Q: The target is a histidine kinase from Microvirga, possibly a single domain of it.

Target sequence: MTDSALAQTIKERIEAVKKVVNLLAQAGRGDDLHDLRVLLINTMGLLKRDPGTEAAVDDLYAAAAVLVKDASSGISPSARSLRILLSASDRFCSRLVAAVERIEPAEPEPRFKGLEAAYAVQLERFSLNADLDPVGQVA

Starting nanobody, numbered sequentially along the chain: QLQLVESGGGLVQAGGSLRLSCTASGSALEMGWFRQGPGKEREFVASINVKNQKTYYVDSVKGRFTISRDNAKNTLYLQMNSLKSEDTAVYYCAARQGVISIFFEHWGKGTRVTVSS

In silico complex, binder last:
């Protein structure tokens, strides 16, 4: 699979995760939890092993499973359980966005061809070393 | 390390059936089948939880494929019926031993299934 095709697939998975999580938030159905599990397993198969992403996906599935278990027992979703689910979804999707950015890094449009060095040097200093200020100060 | 050995792949005509087997050298919490078709990413097909026997299937195989496990032989099966050309793939046996993770850590070498028209 090419890098471009991989990045596009991950972007589609981000949207699919958001869609299934919204369905779970509405009704907490067991079928939606099953769909989420399959989606997450397949999505993780596209990624290099990363403990942070693995923790995020496990948190997401656990939050969804709790909500579905409560719904199957007649307990309506609480504001807290919905917040936990949505927060876990956001954290996992942010990991997927970061994976896409590593595959297809955004190329900033230079404002001034040939003069972009001043702007890029400030960005590189900020990105490479937290001790450097963007303007005129060097640690 | 947990070893997984697949068998049962082959050439079959569309509409036909095939049964895959996977023998495991040790215990796992969940076992499953993945497949990788030509030019495609590896995808989940089916899994079974070893303790409670609950099964999961991707929608494209529901009603056609059945996953099962023989506890005495420590062997996982995939019965594939009503095969279609899009089922052509290398099929991998996979196992999960992690308690909280949904990630499958152990993989077989795969067995090729080709569905001809």
């Amino acid at each position: 699979m090419t890098d471009s095709a991989l990045a596009q697939t991950i972007k589609e998975r981000i949207e699919a995760v958001k869609k299934v999580v919204n369905l779970l938030a509405q009704a907490g159905r067991g079928d939606d939890l099953h769909d989420l599990r399959v989606l997450l397993i397949n999505t993780m198969g596209l990624l290099k092993r990363d403990p942070g992403t693995e923790a995020a996906v496990d948190d997401l599935y656990a939050a969804a499973a709790v909500l579905v278990k409560d719904a199957s027992s007649g307990i309506s979703p609480s504001a807290r359980s919905l917040r936990i689910l949505l927060s876990a979804s956001d954290r996992f999707c942010s990991r997927l966005v970061a994976a896409v950015e590593r595959i297809e890094p955004a190329e900033p449009e230079p404002r001034f061809k040939g003069l972009e060095a001043a702007y890029a040097v400030q960005l590189e200093r900020f990105s490479l070393n937290a001790d450097l200020d963007p303007v005129g100060q060097v640690a | 390390q947990l070893q997984l050995v697949e068998s049962g792949g082959g050439l079959v005509q569309a509409g036909g059936s095939l049964r895959l087997s996977c023998t495991a050298s040790g215990s796992a919490l969940e076992m499953g089948w993945f497949r990788q078709g030509p030019g495609k990413e590896r995808e989940f097909v089916a899994s079974i939880n070893v303790k409670n026997q609950k099964t999961y299937y991707v929608d494209s195989v529901k009603g056609r494929f059945t996953i099962s496990r023989d506890n005495a032989k420590n062997t996982l099966y995939l019965q594939m019926n009503s095969l279609k050309s899009e089922d052509t793939a290398v099929y991998y046996c996979a196992a999960r031993q992690g308690v909280i993770s949904i990630f499958f850590e152990h993989w077989g070498k795969g067995t090729r299934v080709t569905v001809s028209s």

A: All structures and binding changes here are computed predictions, not laboratory measurements.

Q: The first candidate is Y56V in the binder. What does that tyrosine touch, and what happens?

A: Y56 rests against the target's H34 and R37. With valine, predicted binding is reduced, and the binder cannot be placed with confidence. A short, branched side chain probably cannot cover the helix surface as the ring does.

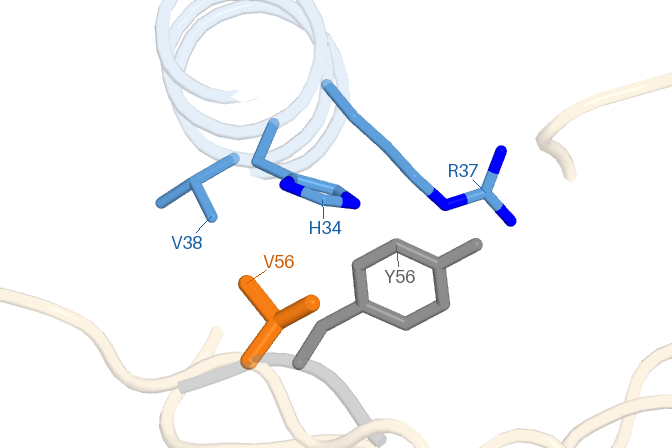
Y56V beside target H34, R37 and V38, with the old side chain gray, the new one orange and target residues blue. Only one of the repeated predictions is pictured each time, with dashes for its possible hydrogen bonds; the text goes by what most predictions agree on, which may be fewer bonds.

Q: What about F104M, where the binder's ring lies against target I41?

A: The modelled interface deteriorates sharply, leaving no reliable arrangement of the two chains. Methionine is also hydrophobic, so the ring's shape or rigidity may be what matters.

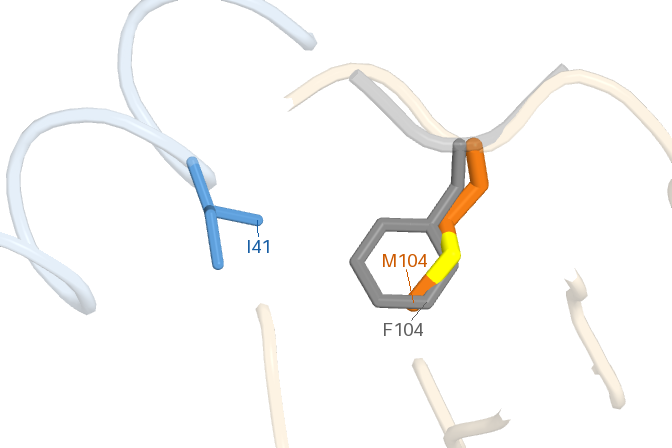
F104M near target I41, with the variant laid onto the earlier pose.

Q: How does F103E fare, one position earlier?

A: Binder F103 contacts the target's M44 and R49. Glutamate is far inferior by the score, and the binder's placement becomes uncertain. Although it could in principle pair with R49, it likely costs too much nonpolar contact beside M44.

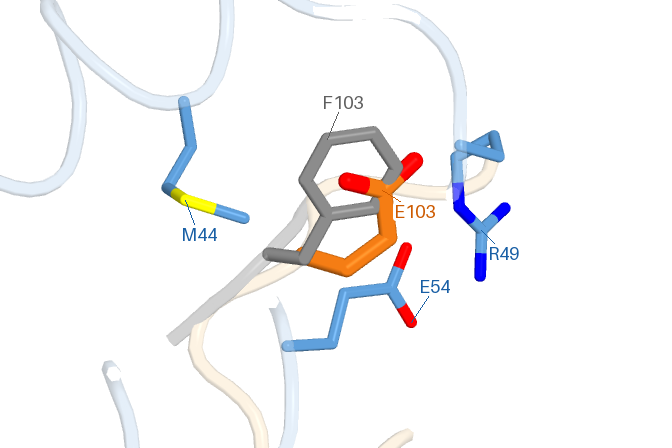
F103E overlaid on the earlier pose, with target M44, R49 and E54.

Q: Binder R96 sits near another positive residue, target R37. What does R96D do?

A: Predicted binding is greatly reduced, and no trustworthy complex emerges. The contacts do not explain this, since reversing the charge would be expected to relieve repulsion.

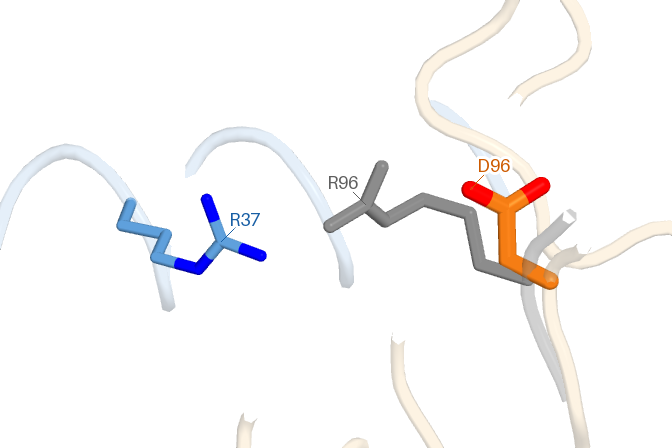
R96D overlaid on the earlier pose, next to target R37.

Q: And I102F?

A: Binder I102 sits among target L40, I41, V57 and Y61, with a backbone hydrogen bond to D58. Predicted binding is improved, so this candidate replaces the starting design as the template for further substitutions. F102 keeps the nonpolar contacts and adds R37 and M44, though the D58 bond is lost. Elsewhere, binder K62 gains a salt bridge to target D35. The larger ring probably fills this hydrophobic patch between helices more completely.

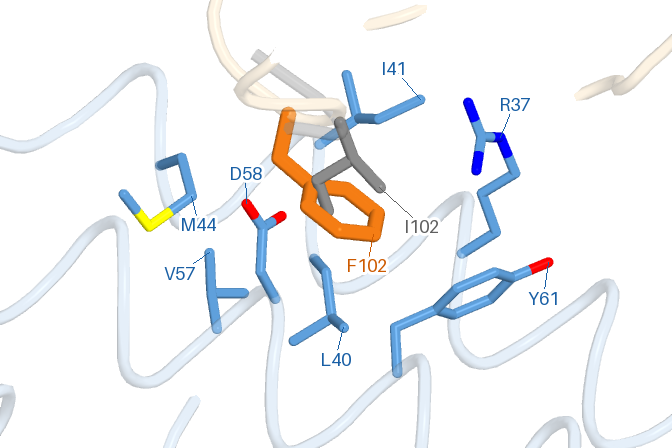
I102F among target R37, L40, I41, M44, V57, D58 and Y61.

Q: In this template, binder F103 leans only on target R49. What comes of F103S?

A: It is inferior by the score. Serine just grazes the target's R49 and E54, which suggests that it is too small to supply the packing of the ring.

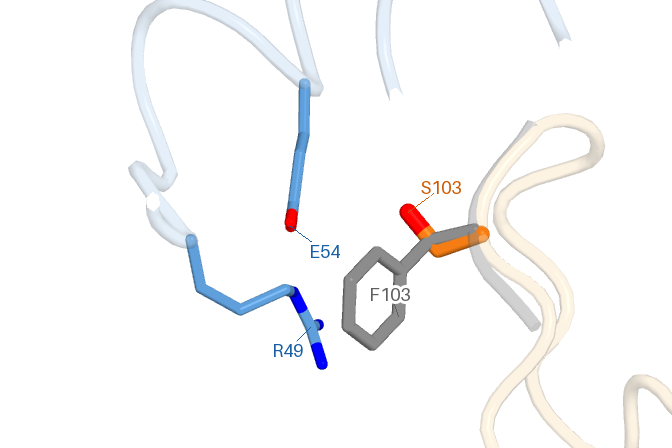
F103S with target R49 and E54.

Q: What if Y56R puts arginine against the target's H34 and R37, where the tyrosine lies?

A: The modelled interface deteriorates badly, and the binder has no dependable position. A positive charge beside R37 may be repelled, and, as with valine, the flat aromatic face is gone.

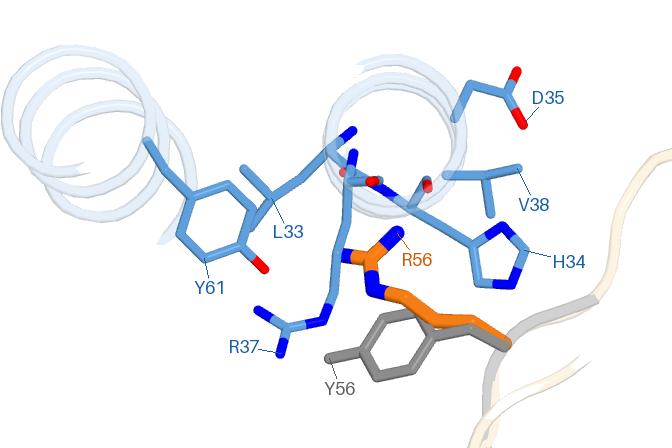
Y56R overlaid on the earlier pose, amid target L33, H34, D35, R37, V38 and Y61.

Q: How does the template respond to F102N?

A: Its F102 covers target R37, L40, I41, M44, V57 and Y61. Asparagine leaves predicted binding much reduced, with no clear docking arrangement. A small polar amide is presumably a poor match for so oily a surface.

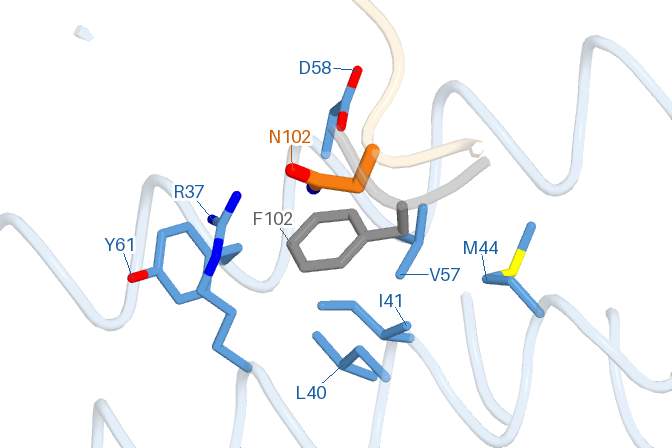
F102N overlaid on the earlier pose, with target residues including L40, I41, M44, V57 and Y61.

Q: What is the effect of E30W?

A: Binder E30 forms a salt bridge with target R37. The candidate is far inferior by the score, and its binding geometry is unresolved. Tryptophan cannot keep the charge pair, which is a likely cause, although its bulk could also contribute.

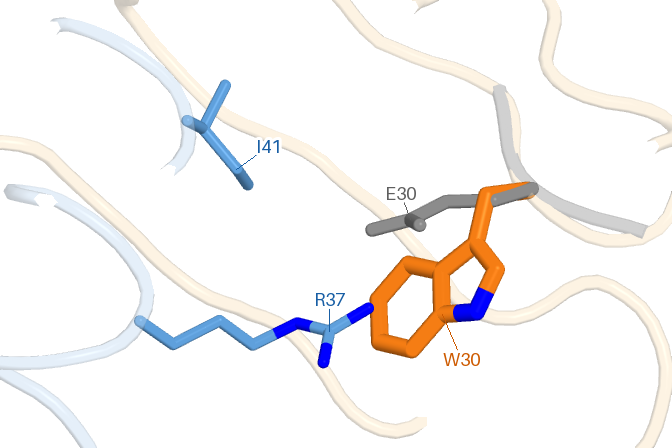
E30W overlaid on the earlier pose, near target R37 and I41.

Q: F102Y adds a hydroxyl to the binder ring that sits in the hydrophobic patch. What follows?

A: Predicted binding is reduced. The binder shifts, and Y102 touches target I41, M44, E54 and V57, giving up R37, L40 and Y61. Binder S101 gains a backbone hydrogen bond to target R37, apparently not enough to compensate. The hydroxyl may be hard to accommodate in the patch.

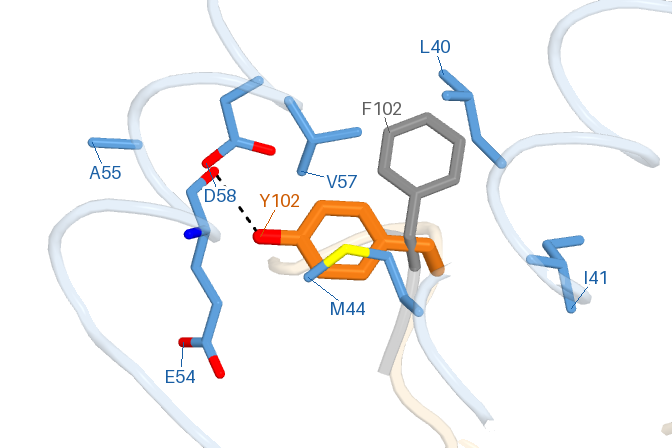
F102Y with target L40, I41, M44, E54, A55, V57 and D58.

Q: What does R96D do now that the template carries F102?

A: Binder R96 is still close to target R37. Once more the modelled interface deteriorates severely, with no credible placement. The arginine might support the binder's own loop, but the contacts do not establish a reason.

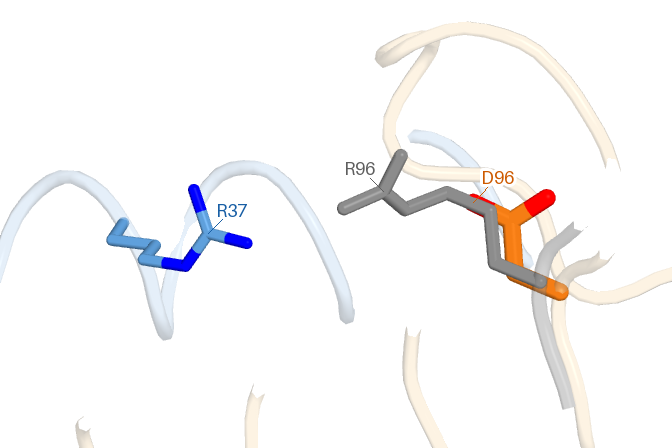
R96D beside target R37.

Q: And F103I, replacing the ring that rests on target R49?

A: This candidate is superior by the score and becomes the template, carrying I102F/F103I. I103 contacts the target's M44, R49 and E54. A branched hydrophobic side chain seems to fit here better than the ring, while offering nonpolar bulk that serine and glutamate lack.

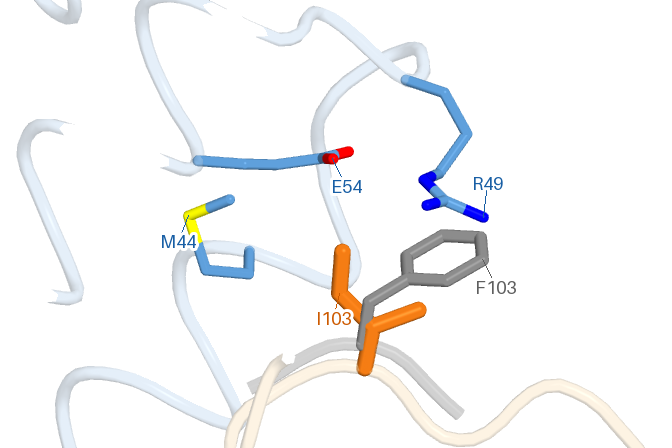
F103I with target M44, R49 and E54.

Q: With I103 next door, how does F102N turn out?

A: Binder F102 still spans the patch around target L40, I41 and V57. Predicted binding is again greatly reduced, and the complex is too uncertain to read contacts from. The new neighbor evidently cannot make up for the lost ring.

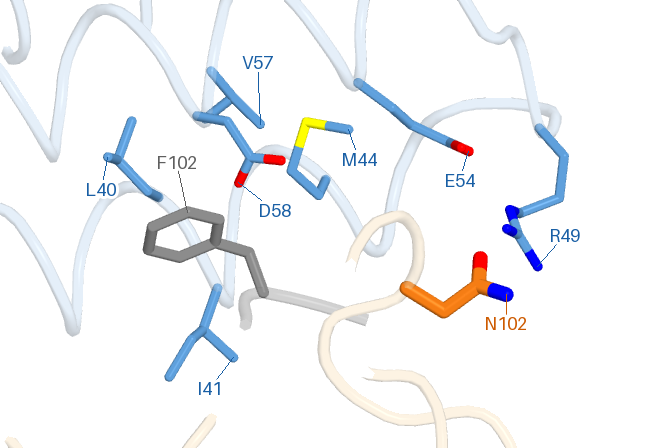
F102N overlaid on the earlier pose, with target L40, I41, M44, R49, E54, V57 and D58.

Q: What about F102Y in that same patch, on this template?

A: It is far inferior by the score. The binder moves, with Y102 against target L40, I41, M44, V57 and D58 but away from R37 and Y61. Binder S101 gains its backbone hydrogen bond to target R37, while binder I100 and I103 lose target E54 and M44, respectively. Making room for the hydroxyl appears to disturb packing along the loop.

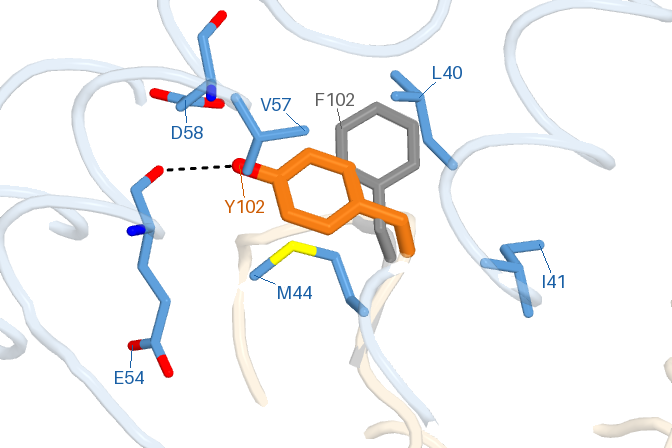
F102Y with the old binder laid onto the new pose, showing target L40, I41, M44, E54, V57 and D58.

Q: Y56F removes the hydroxyl from the binder ring beside target H34 and R37. What is the result?

A: The modelled interface improves, and Y56F joins the template. F56 keeps both contacts and adds target V38, while binder K62 comes to rest on target H34. Binder V58 and F104 lose touch with target V38 and I41, respectively, and binder R96 is no longer close to target R37. Given the valine and arginine results, this site seems to favor an aromatic ring, which may settle more snugly without the hydroxyl.

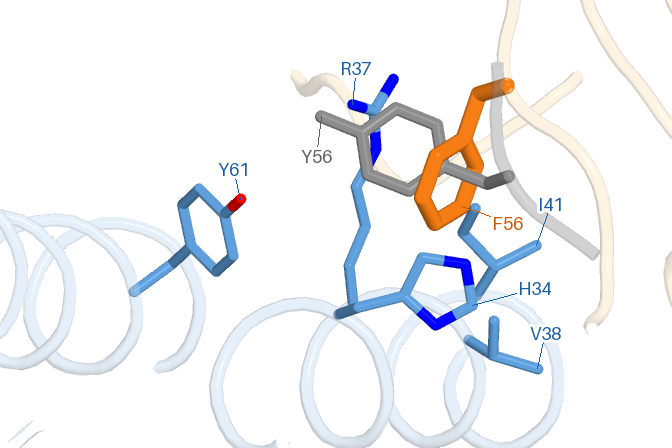
Y56F among target H34, R37, V38, I41 and Y61.

Q: With F56 in place, what does F102Y do?

A: Beforehand, binder F102 touches target R37, L40, I41, M44, V57 and Y61. Predicted binding is strongly reduced. Y102 loses R37 and M44 while keeping the rest, and binder V58 regains target V38. Again the likely difficulty is a polar group on a ring in mostly nonpolar surroundings.

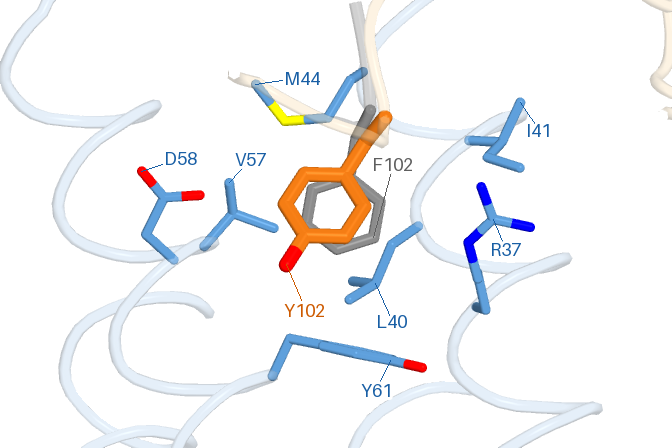
F102Y with target R37, L40, I41, M44, V57, D58 and Y61.

Q: Which design comes out best overall?

A: The one carrying Y56F/I102F/F103I. It is far superior to the starting nanobody by the score, and its interface is predicted with confidence.

Final sequence: QLQLVESGGGLVQAGGSLRLSCTASGSALEMGWFRQGPGKEREFVASINVKNQKTFYVDSVKGRFTISRDNAKNTLYLQMNSLKSEDTAVYYCAARQGVISFIFEHWGKGTRVTVSS

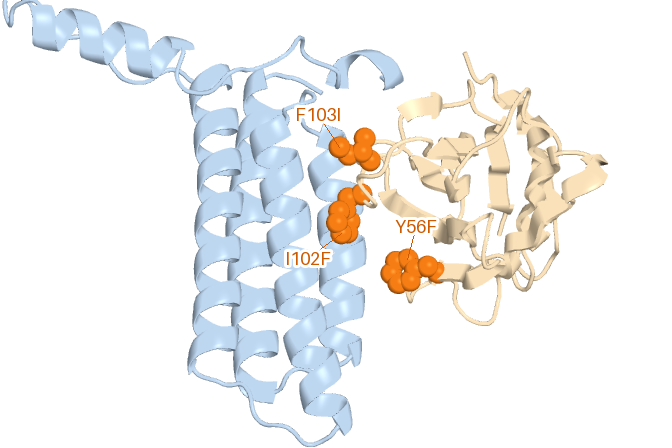
The whole final complex, with the target pale blue, the binder pale orange and the side chains of Y56F/I102F/F103I as orange spheres.

Q: So what does this target want from a binder?

A: The predictions favor well-fitted hydrophobic side chains against its helices. On the binder, that means phenylalanine at 102 for the target's L40, I41, M44, V57 and Y61 patch, isoleucine at 103 against target M44, R49 and E54, and phenylalanine at 56 against target H34, R37 and V38.

They also favor keeping binder E30, which pairs with target R37, along with R96 and F104, although the final contacts explain neither of those two. Binder F34 and F44 lie against target I41, and binder E41 forms a salt bridge with target R13, but no candidate tests them.

The predictions disfavor polar groups at binder position 102, even a tyrosine hydroxyl, as well as serine or glutamate at 103, valine or arginine at 56, and aspartate at 96, however attractive that charge reversal looks in the structure.